Engineer: The target is a periplasmic heavy metal sensor from Flavobacteriaceae: MKAILNILFALFLMNISLGQTSQEKIFEDNPPHQPPAIFAASMPPCLIGVANQYGEVLGVSELTLKEAKAFITEVHAKVPEFKQRVRKLELQLVQASKDEKYDVYEKLLRELSEVKIEASLFHESLVKRARKKFMPKDVGILDRFIVNNQEEFMKGPKLNK

The starting minibinder is: DDKKELLRALRIMKALFFLAIMKNGDYDEENGEKYFEDAKEEVKRRFPKFSDLIDKYGKKFWKKVKKAYDEFPDDDDFFFFLFDIDVEDLLD

Analyst: Every structure and binding effect here is computed, not measured.

Engineer: True or false: the binder variant with Ile12 to Leu and Tyr27 to Val would outperform the starting design.

Analyst: False, it is predicted to bind far worse. Ile12 originally rests on target Glu56 and Val57, while Tyr27 pairs its backbone with target Lys158 and Asn160. The variant cannot be placed reliably, so contacts cannot show which mutation hurts.

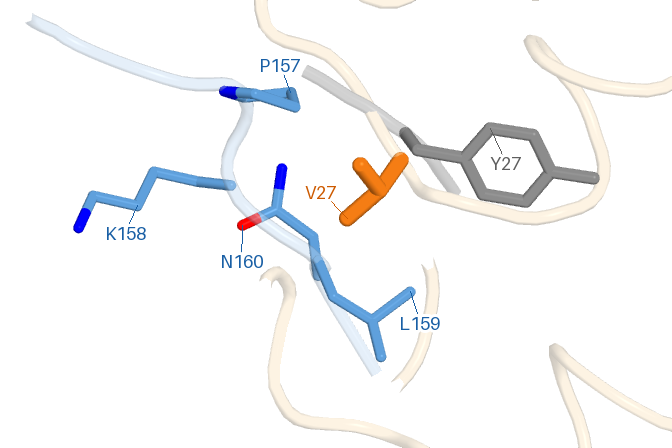
Tyr27 to Val is overlaid on the earlier pose near target Pro157 through Asn160, with the old side chain gray, the new one orange and target residues blue. These views use one predicted model apiece and draw its polar contacts as dashes; only those that persist from model to model count as bonds in the text.

Engineer: Are Gly25 to Leu, Tyr27 to Lys, Asp76 to Tyr and Phe78 to Tyr together expected to enhance or reduce affinity?

Analyst: They are expected to reduce it sharply, leaving no clear binding arrangement. In the starting design, Gly25 and Tyr27 hydrogen-bond to the backbone of the target's tail, Phe78 meets its Leu159, and Asp76 its Ala3. Disturbed pairing with the tail is one possible cause.

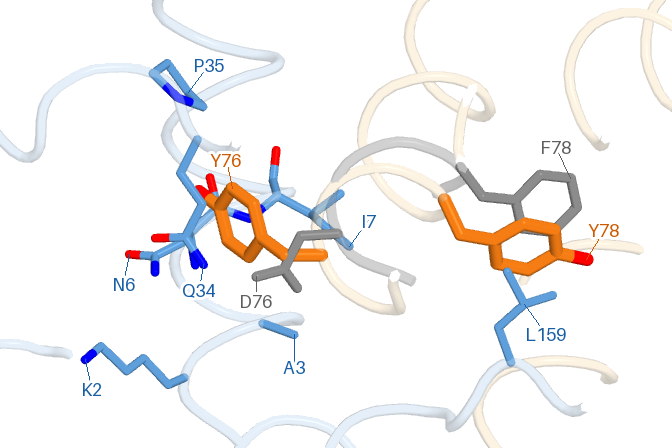
Asp76 to Tyr and Phe78 to Tyr are overlaid on the earlier pose near target Ala3, Ile7 and Leu159.

Engineer: Is the interaction likely to be reinforced by Phe18 to Leu and Asp26 to Glu?

Analyst: Yes, it is predicted to strengthen, and this variant becomes the parent for further mutations. Leu18, like Phe, only grazes target Gln53 and Tyr54. Glu26 hydrogen-bonds to target Asn160, which Asp hardly reaches. The extra methylene plausibly helps, though the two mutations are not separated.

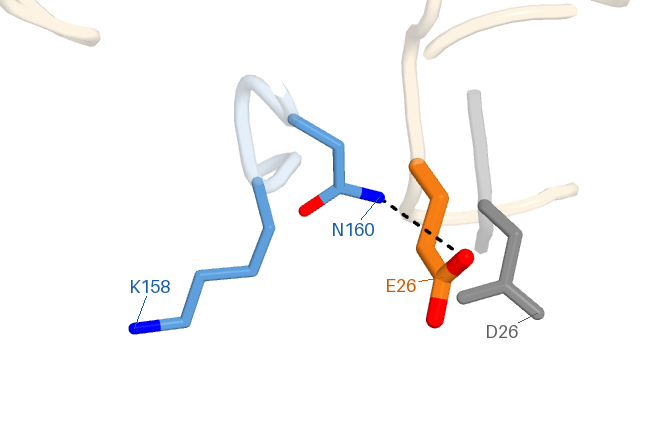
Asp26 to Glu is shown with target Lys158 and Asn160.

Engineer: True or false: Ala15 to Gly would outperform the parent.

Analyst: True, modeled binding improves, and Gly15 is kept. In the binder's first helix, Ala15 lies against target Tyr54 and Val57, which Gly only brushes. Binder Ile12 loses Val57, while binder Lys4 gains a salt bridge to target Glu62. Glycine usually destabilizes helices, but removing the methyl may let this one sit more favorably.

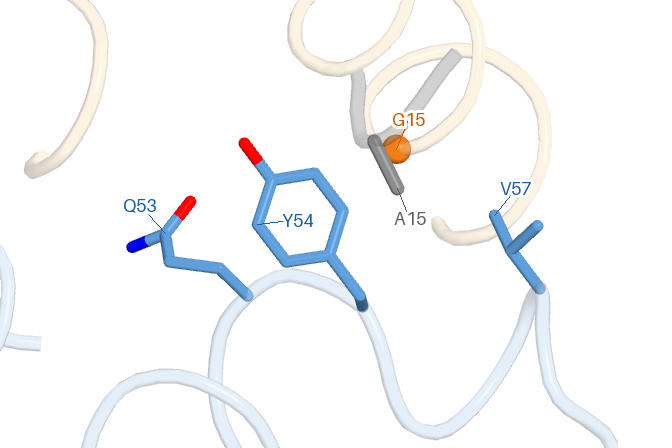
Ala15 to Gly is shown with target Gln53, Tyr54 and Val57.

Engineer: Should Ile12 to Leu with Met22 to Leu raise or lower affinity?

Analyst: They are expected to raise it, and both carry forward. Leu12 recovers target Val57. Leu22 keeps methionine's contacts with target Asn149, Glu152 and Phe153 and adds Phe145, suggesting that its branched end suits this aromatic patch. The binder shifts, losing the Lys4 bridge while its Arg11 forms salt bridges to target Glu56 and Glu62. Either mutation could be responsible.

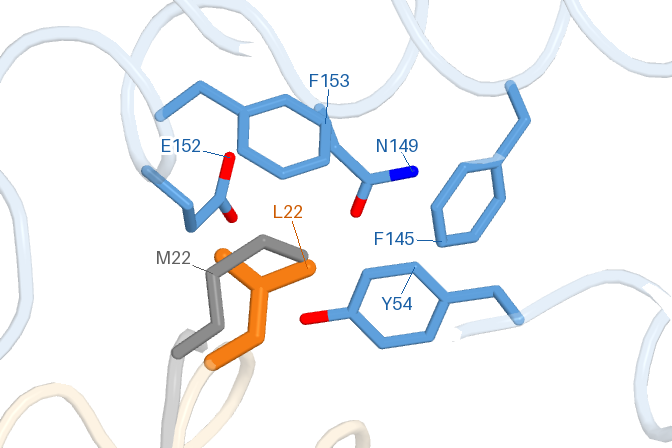
Met22 to Leu is shown with target Phe145, Asn149, Glu152 and Phe153.

Engineer: Are Leu22 to Val, Gly25 to Asn, Asp28 to Asn and Asp77 to Glu likely to reinforce the interaction?

Analyst: No, they are predicted to undermine it, so the parent stays. The shorter Val22 loses target Phe145 and Asn149. The binder moves, its Asn28 scarcely reaches target Asn160, and its Tyr69 loses a hydrogen bond there. These losses may outweigh Asn25's new contacts with target Lys155 and Gly156. Position 77 makes no lasting contact either way.

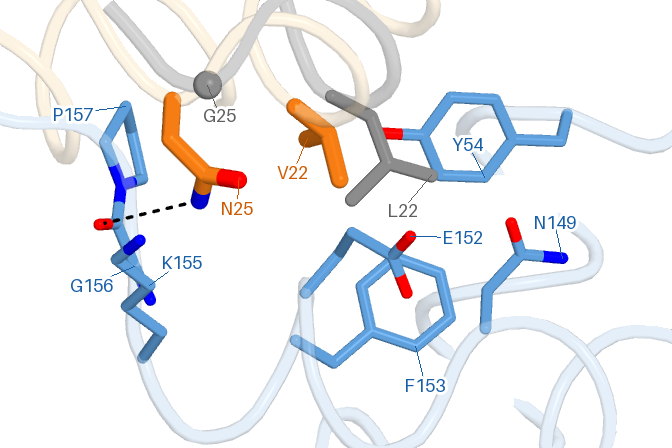
Leu22 to Val and Gly25 to Asn are shown with target Glu152, Phe153, Lys155 and Gly156.

Engineer: True or false: Arg11 to His, Leu12 to Pro, Glu26 to His and Tyr27 to Asn would beat the parent.

Analyst: False, predicted binding is far poorer, with no dependable placement. The parent uses these positions to hold target Glu56, Val57, Glu62 and the tail. Proline may distort the helix, and mostly neutral histidine is a poor substitute in arginine's salt bridges.

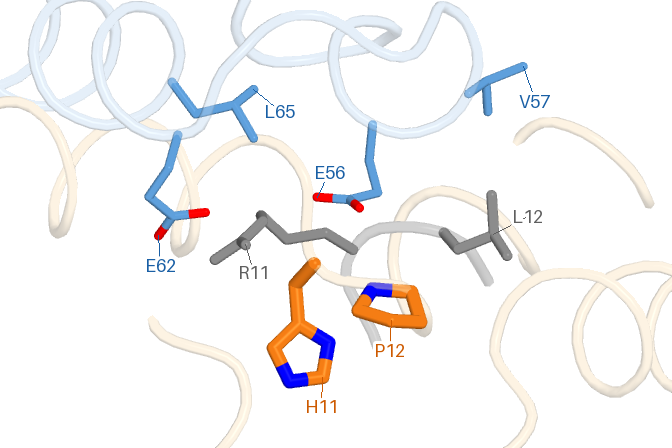
Arg11 to His and Leu12 to Pro are overlaid on the parent's pose near target Glu56, Val57 and Glu62.

Engineer: Is Lys4 to Arg with Asn31 to Ser expected to be affinity-enhancing or affinity-reducing?

Analyst: It is expected to be neither, so the parent stands. Arg4 turns lysine's contact with target Glu62 into a salt bridge, but the binder shifts and its Arg11 loses that same partner, perhaps an even trade. Position 31 stays off the interface.

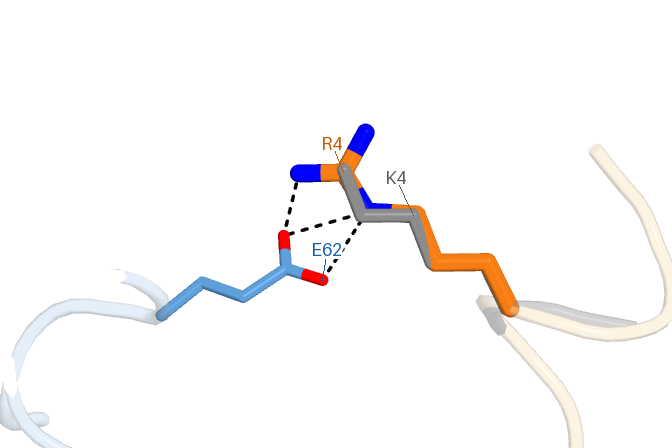
Lys4 to Arg is shown beside target Glu62, with the parent overlaid on the new pose.

Engineer: Would Leu22 to Met and Phe79 to Ile reinforce the interaction?

Analyst: No, it weakens greatly in the prediction. The binder moves, and Met22 retains only target Phe153. Ile79 keeps target Pro157 but loses Lys158 and Leu159, which the broad phenyl ring covers. Reduced packing at both sites probably contributes.

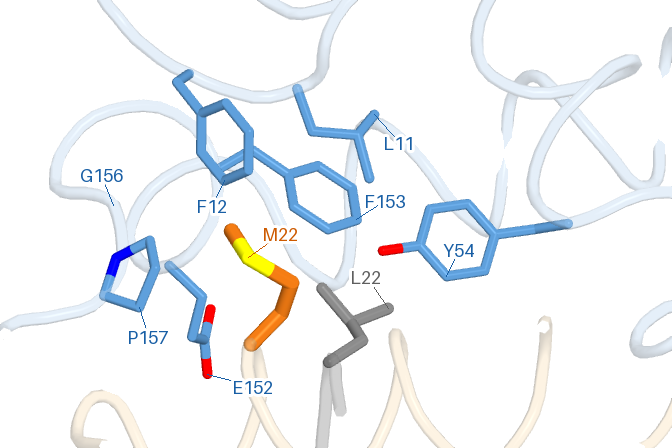
Leu22 to Met is shown with target Tyr54, Glu152, Phe153 and Pro157.

Engineer: True or false: Arg8 to Gln with Leu18 to Ala would outperform the parent.

Analyst: False, it is predicted to fall far short, and its placement is uncertain. In the current parent, Arg8 forms a salt bridge with target Glu56, and Leu18 sits against target Gln53 and Tyr54. Losing the charge, the hydrophobic bulk or both could explain it.

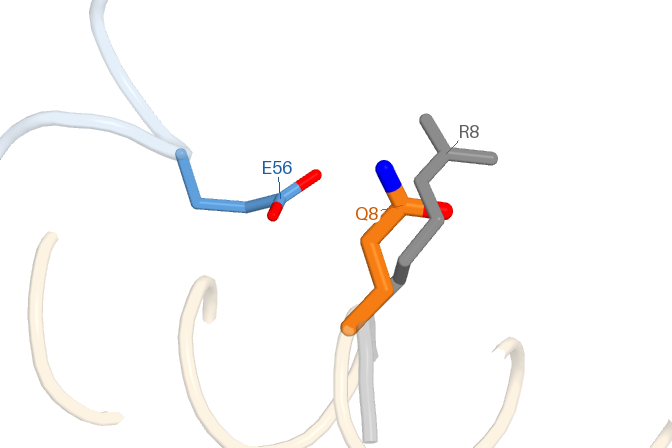
Arg8 to Gln is overlaid on the parent's pose near target Glu56.

Engineer: Should Tyr69 to Arg and Phe72 to Tyr enhance or reduce affinity?

Analyst: A large reduction is expected, with no convincing complex. The parent's Tyr69 lies against target Leu159 and Lys161 and hydrogen-bonds to the Asn160 backbone, while Phe72's backbone bonds to Lys161. Arginine would put positive charge beside that lysine, which may be unfavorable.

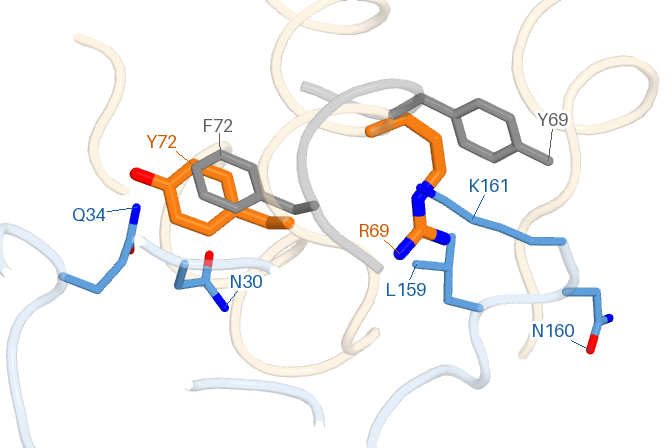
Tyr69 to Arg and Phe72 to Tyr are overlaid on the parent's pose near target Leu159, Asn160 and Lys161.

Engineer: Is binding likely to be reinforced by Arg8 to Met and Arg11 to Lys?

Analyst: No, it is predicted to be severely undermined, and the geometry is unresolved. Both arginines pair with target Glu56, and Arg11 also with Glu62. Methionine has no charge, and lysine may span two carboxylates less readily than arginine's broad guanidinium group.

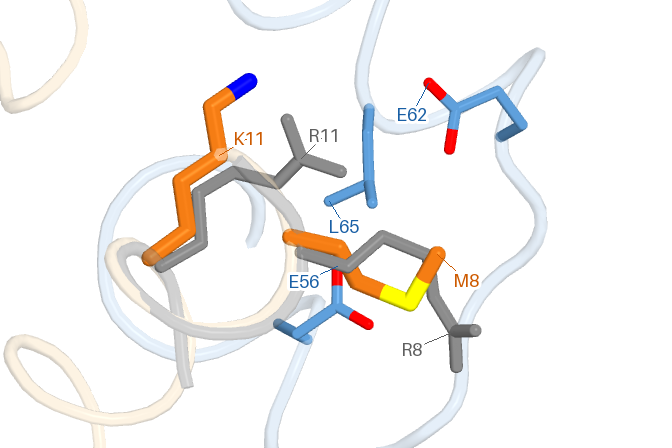
Arg8 to Met and Arg11 to Lys are overlaid on the parent's pose near target Glu56, Glu62 and Leu65.

Engineer: True or false: Leu12 to Met, Leu18 to Thr, Glu26 to Tyr and Pro73 to Glu would bind better than the parent.

Analyst: False, computed binding is far worse. The variant replaces both leucines lying along target Gln53 to Val57, and the glutamate bonded to target Asn160. Pro73 only skims the tail. Without a trustworthy structure, the cause remains open.

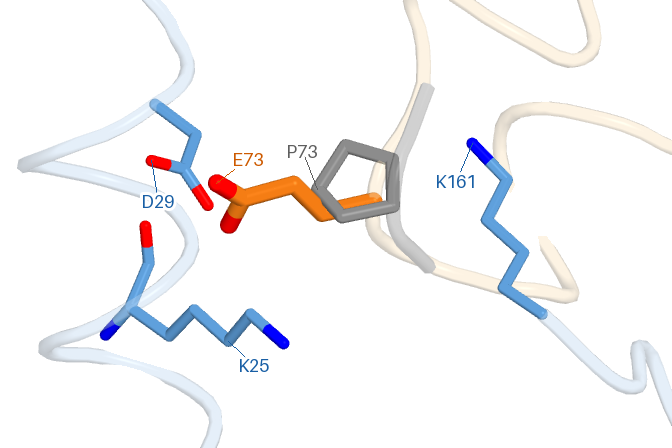
Pro73 to Glu is overlaid on the parent's pose near target Lys25, Asp29 and Lys161.

Engineer: Would Asp70 to Ser with Asp75 to Leu raise or lower affinity?

Analyst: It is expected to lower it steeply, leaving no settled arrangement. Asp70 hardly meets target Lys161, but Asp75 touches target Leu159 and hydrogen-bonds to its backbone. Leucine's side chain cannot make that bond, though this need not be the cause.

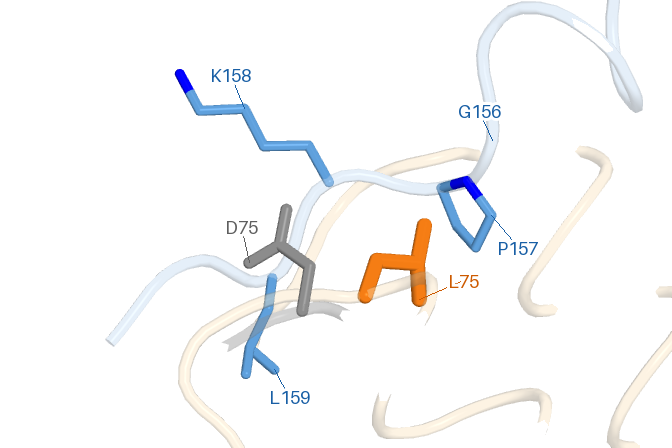
Asp75 to Leu is overlaid on the parent's pose near target Gly156 through Leu159.

Engineer: Are Asp28 to Ser, Pro73 to Asp, Asp75 to Ala and Phe83 to Tyr likely to reinforce the interaction?

Analyst: Yes, reinforcement is predicted, and this becomes the parent. The binder shifts, and Asp73 gains a salt bridge to target Lys161, a plausible but unisolated contributor. Tyr83 meets target Gln53 as Phe does, while Ser28 and Ala75 loosen contact with target Asn160 and Leu159, respectively. Asp75's hydrogen bond thus appears dispensable here.

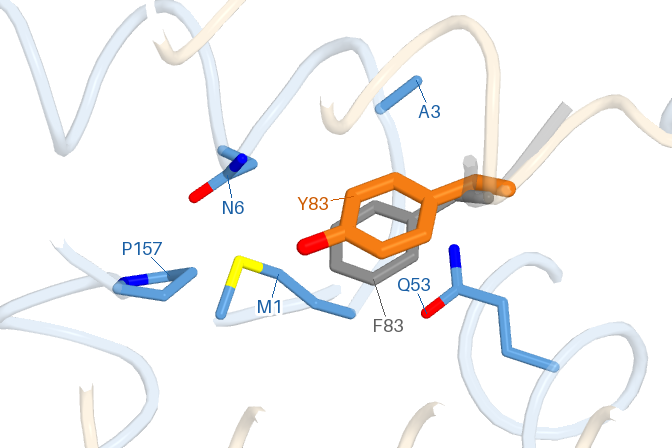
Phe83 to Tyr is shown with target Met1, Ala3, Asn6, Gln53 and Pro157.

Engineer: True or false: Tyr69 to Trp with Asp73 to Glu would outperform this parent.

Analyst: False, the prediction is roughly a tie, so neither is kept. Trp69 preserves packing against target Leu159 and Lys161 but loses the bond to Asn160, and Glu73 loses the salt bridge. The contacts do not explain why these losses cost so little.

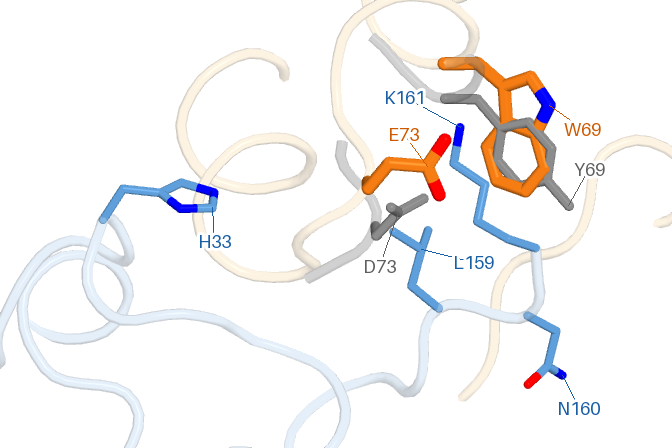
Tyr69 to Trp and Asp73 to Glu are shown with target His33, Leu159, Asn160 and Lys161.

Engineer: Which design comes out best?

Analyst: The variant that introduces Ser28, Asp73, Ala75 and Tyr83, inheriting Leu12, Gly15, Leu18, Leu22 and Glu26. It has a confidently modeled interface and is predicted to bind far better than the start: DDKKELLRALRLMKGLFLLAILKNGEYSEENGEKYFEDAKEEVKRRFPKFSDLIDKYGKKFWKKVKKAYDEFDDADDFFFFLYDIDVEDLLD

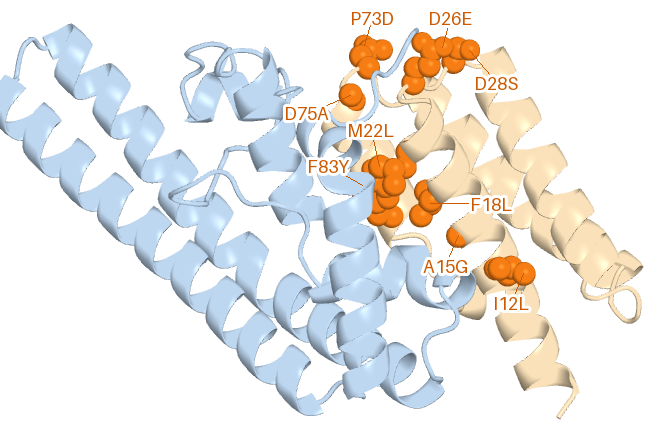
The whole final complex shows the target in pale blue and the binder in pale orange, with side chains that differ from the start as orange spheres.

Engineer: What does this target want from a binder?

Analyst: Along the binder's first helix, the predictions favor arginines at 8 and 11 facing the target's acidic Glu56 and Glu62 patch, and glycine at 15. Leucines at 12, 16, 18, 19 and 22 cover target Tyr54, Val57, Phe145 and Phe153.

At the target's tail, they favor backbone pairing through binder Gly25 and Tyr27, with Glu26 reaching target Asn160 and Asp73 near target Lys161. Aromatic rings at binder 69, 78 and 79 gather around target Leu159.

They disfavor variants that replace those arginines, shrink Leu18 or Leu22, put proline in the first helix, replace Tyr27, remove the ring at 69 or 79, or combine Ser70 with Leu75. Only Gly15 is tested alone, so the other preferences are inferred from combined mutations and modeled contacts.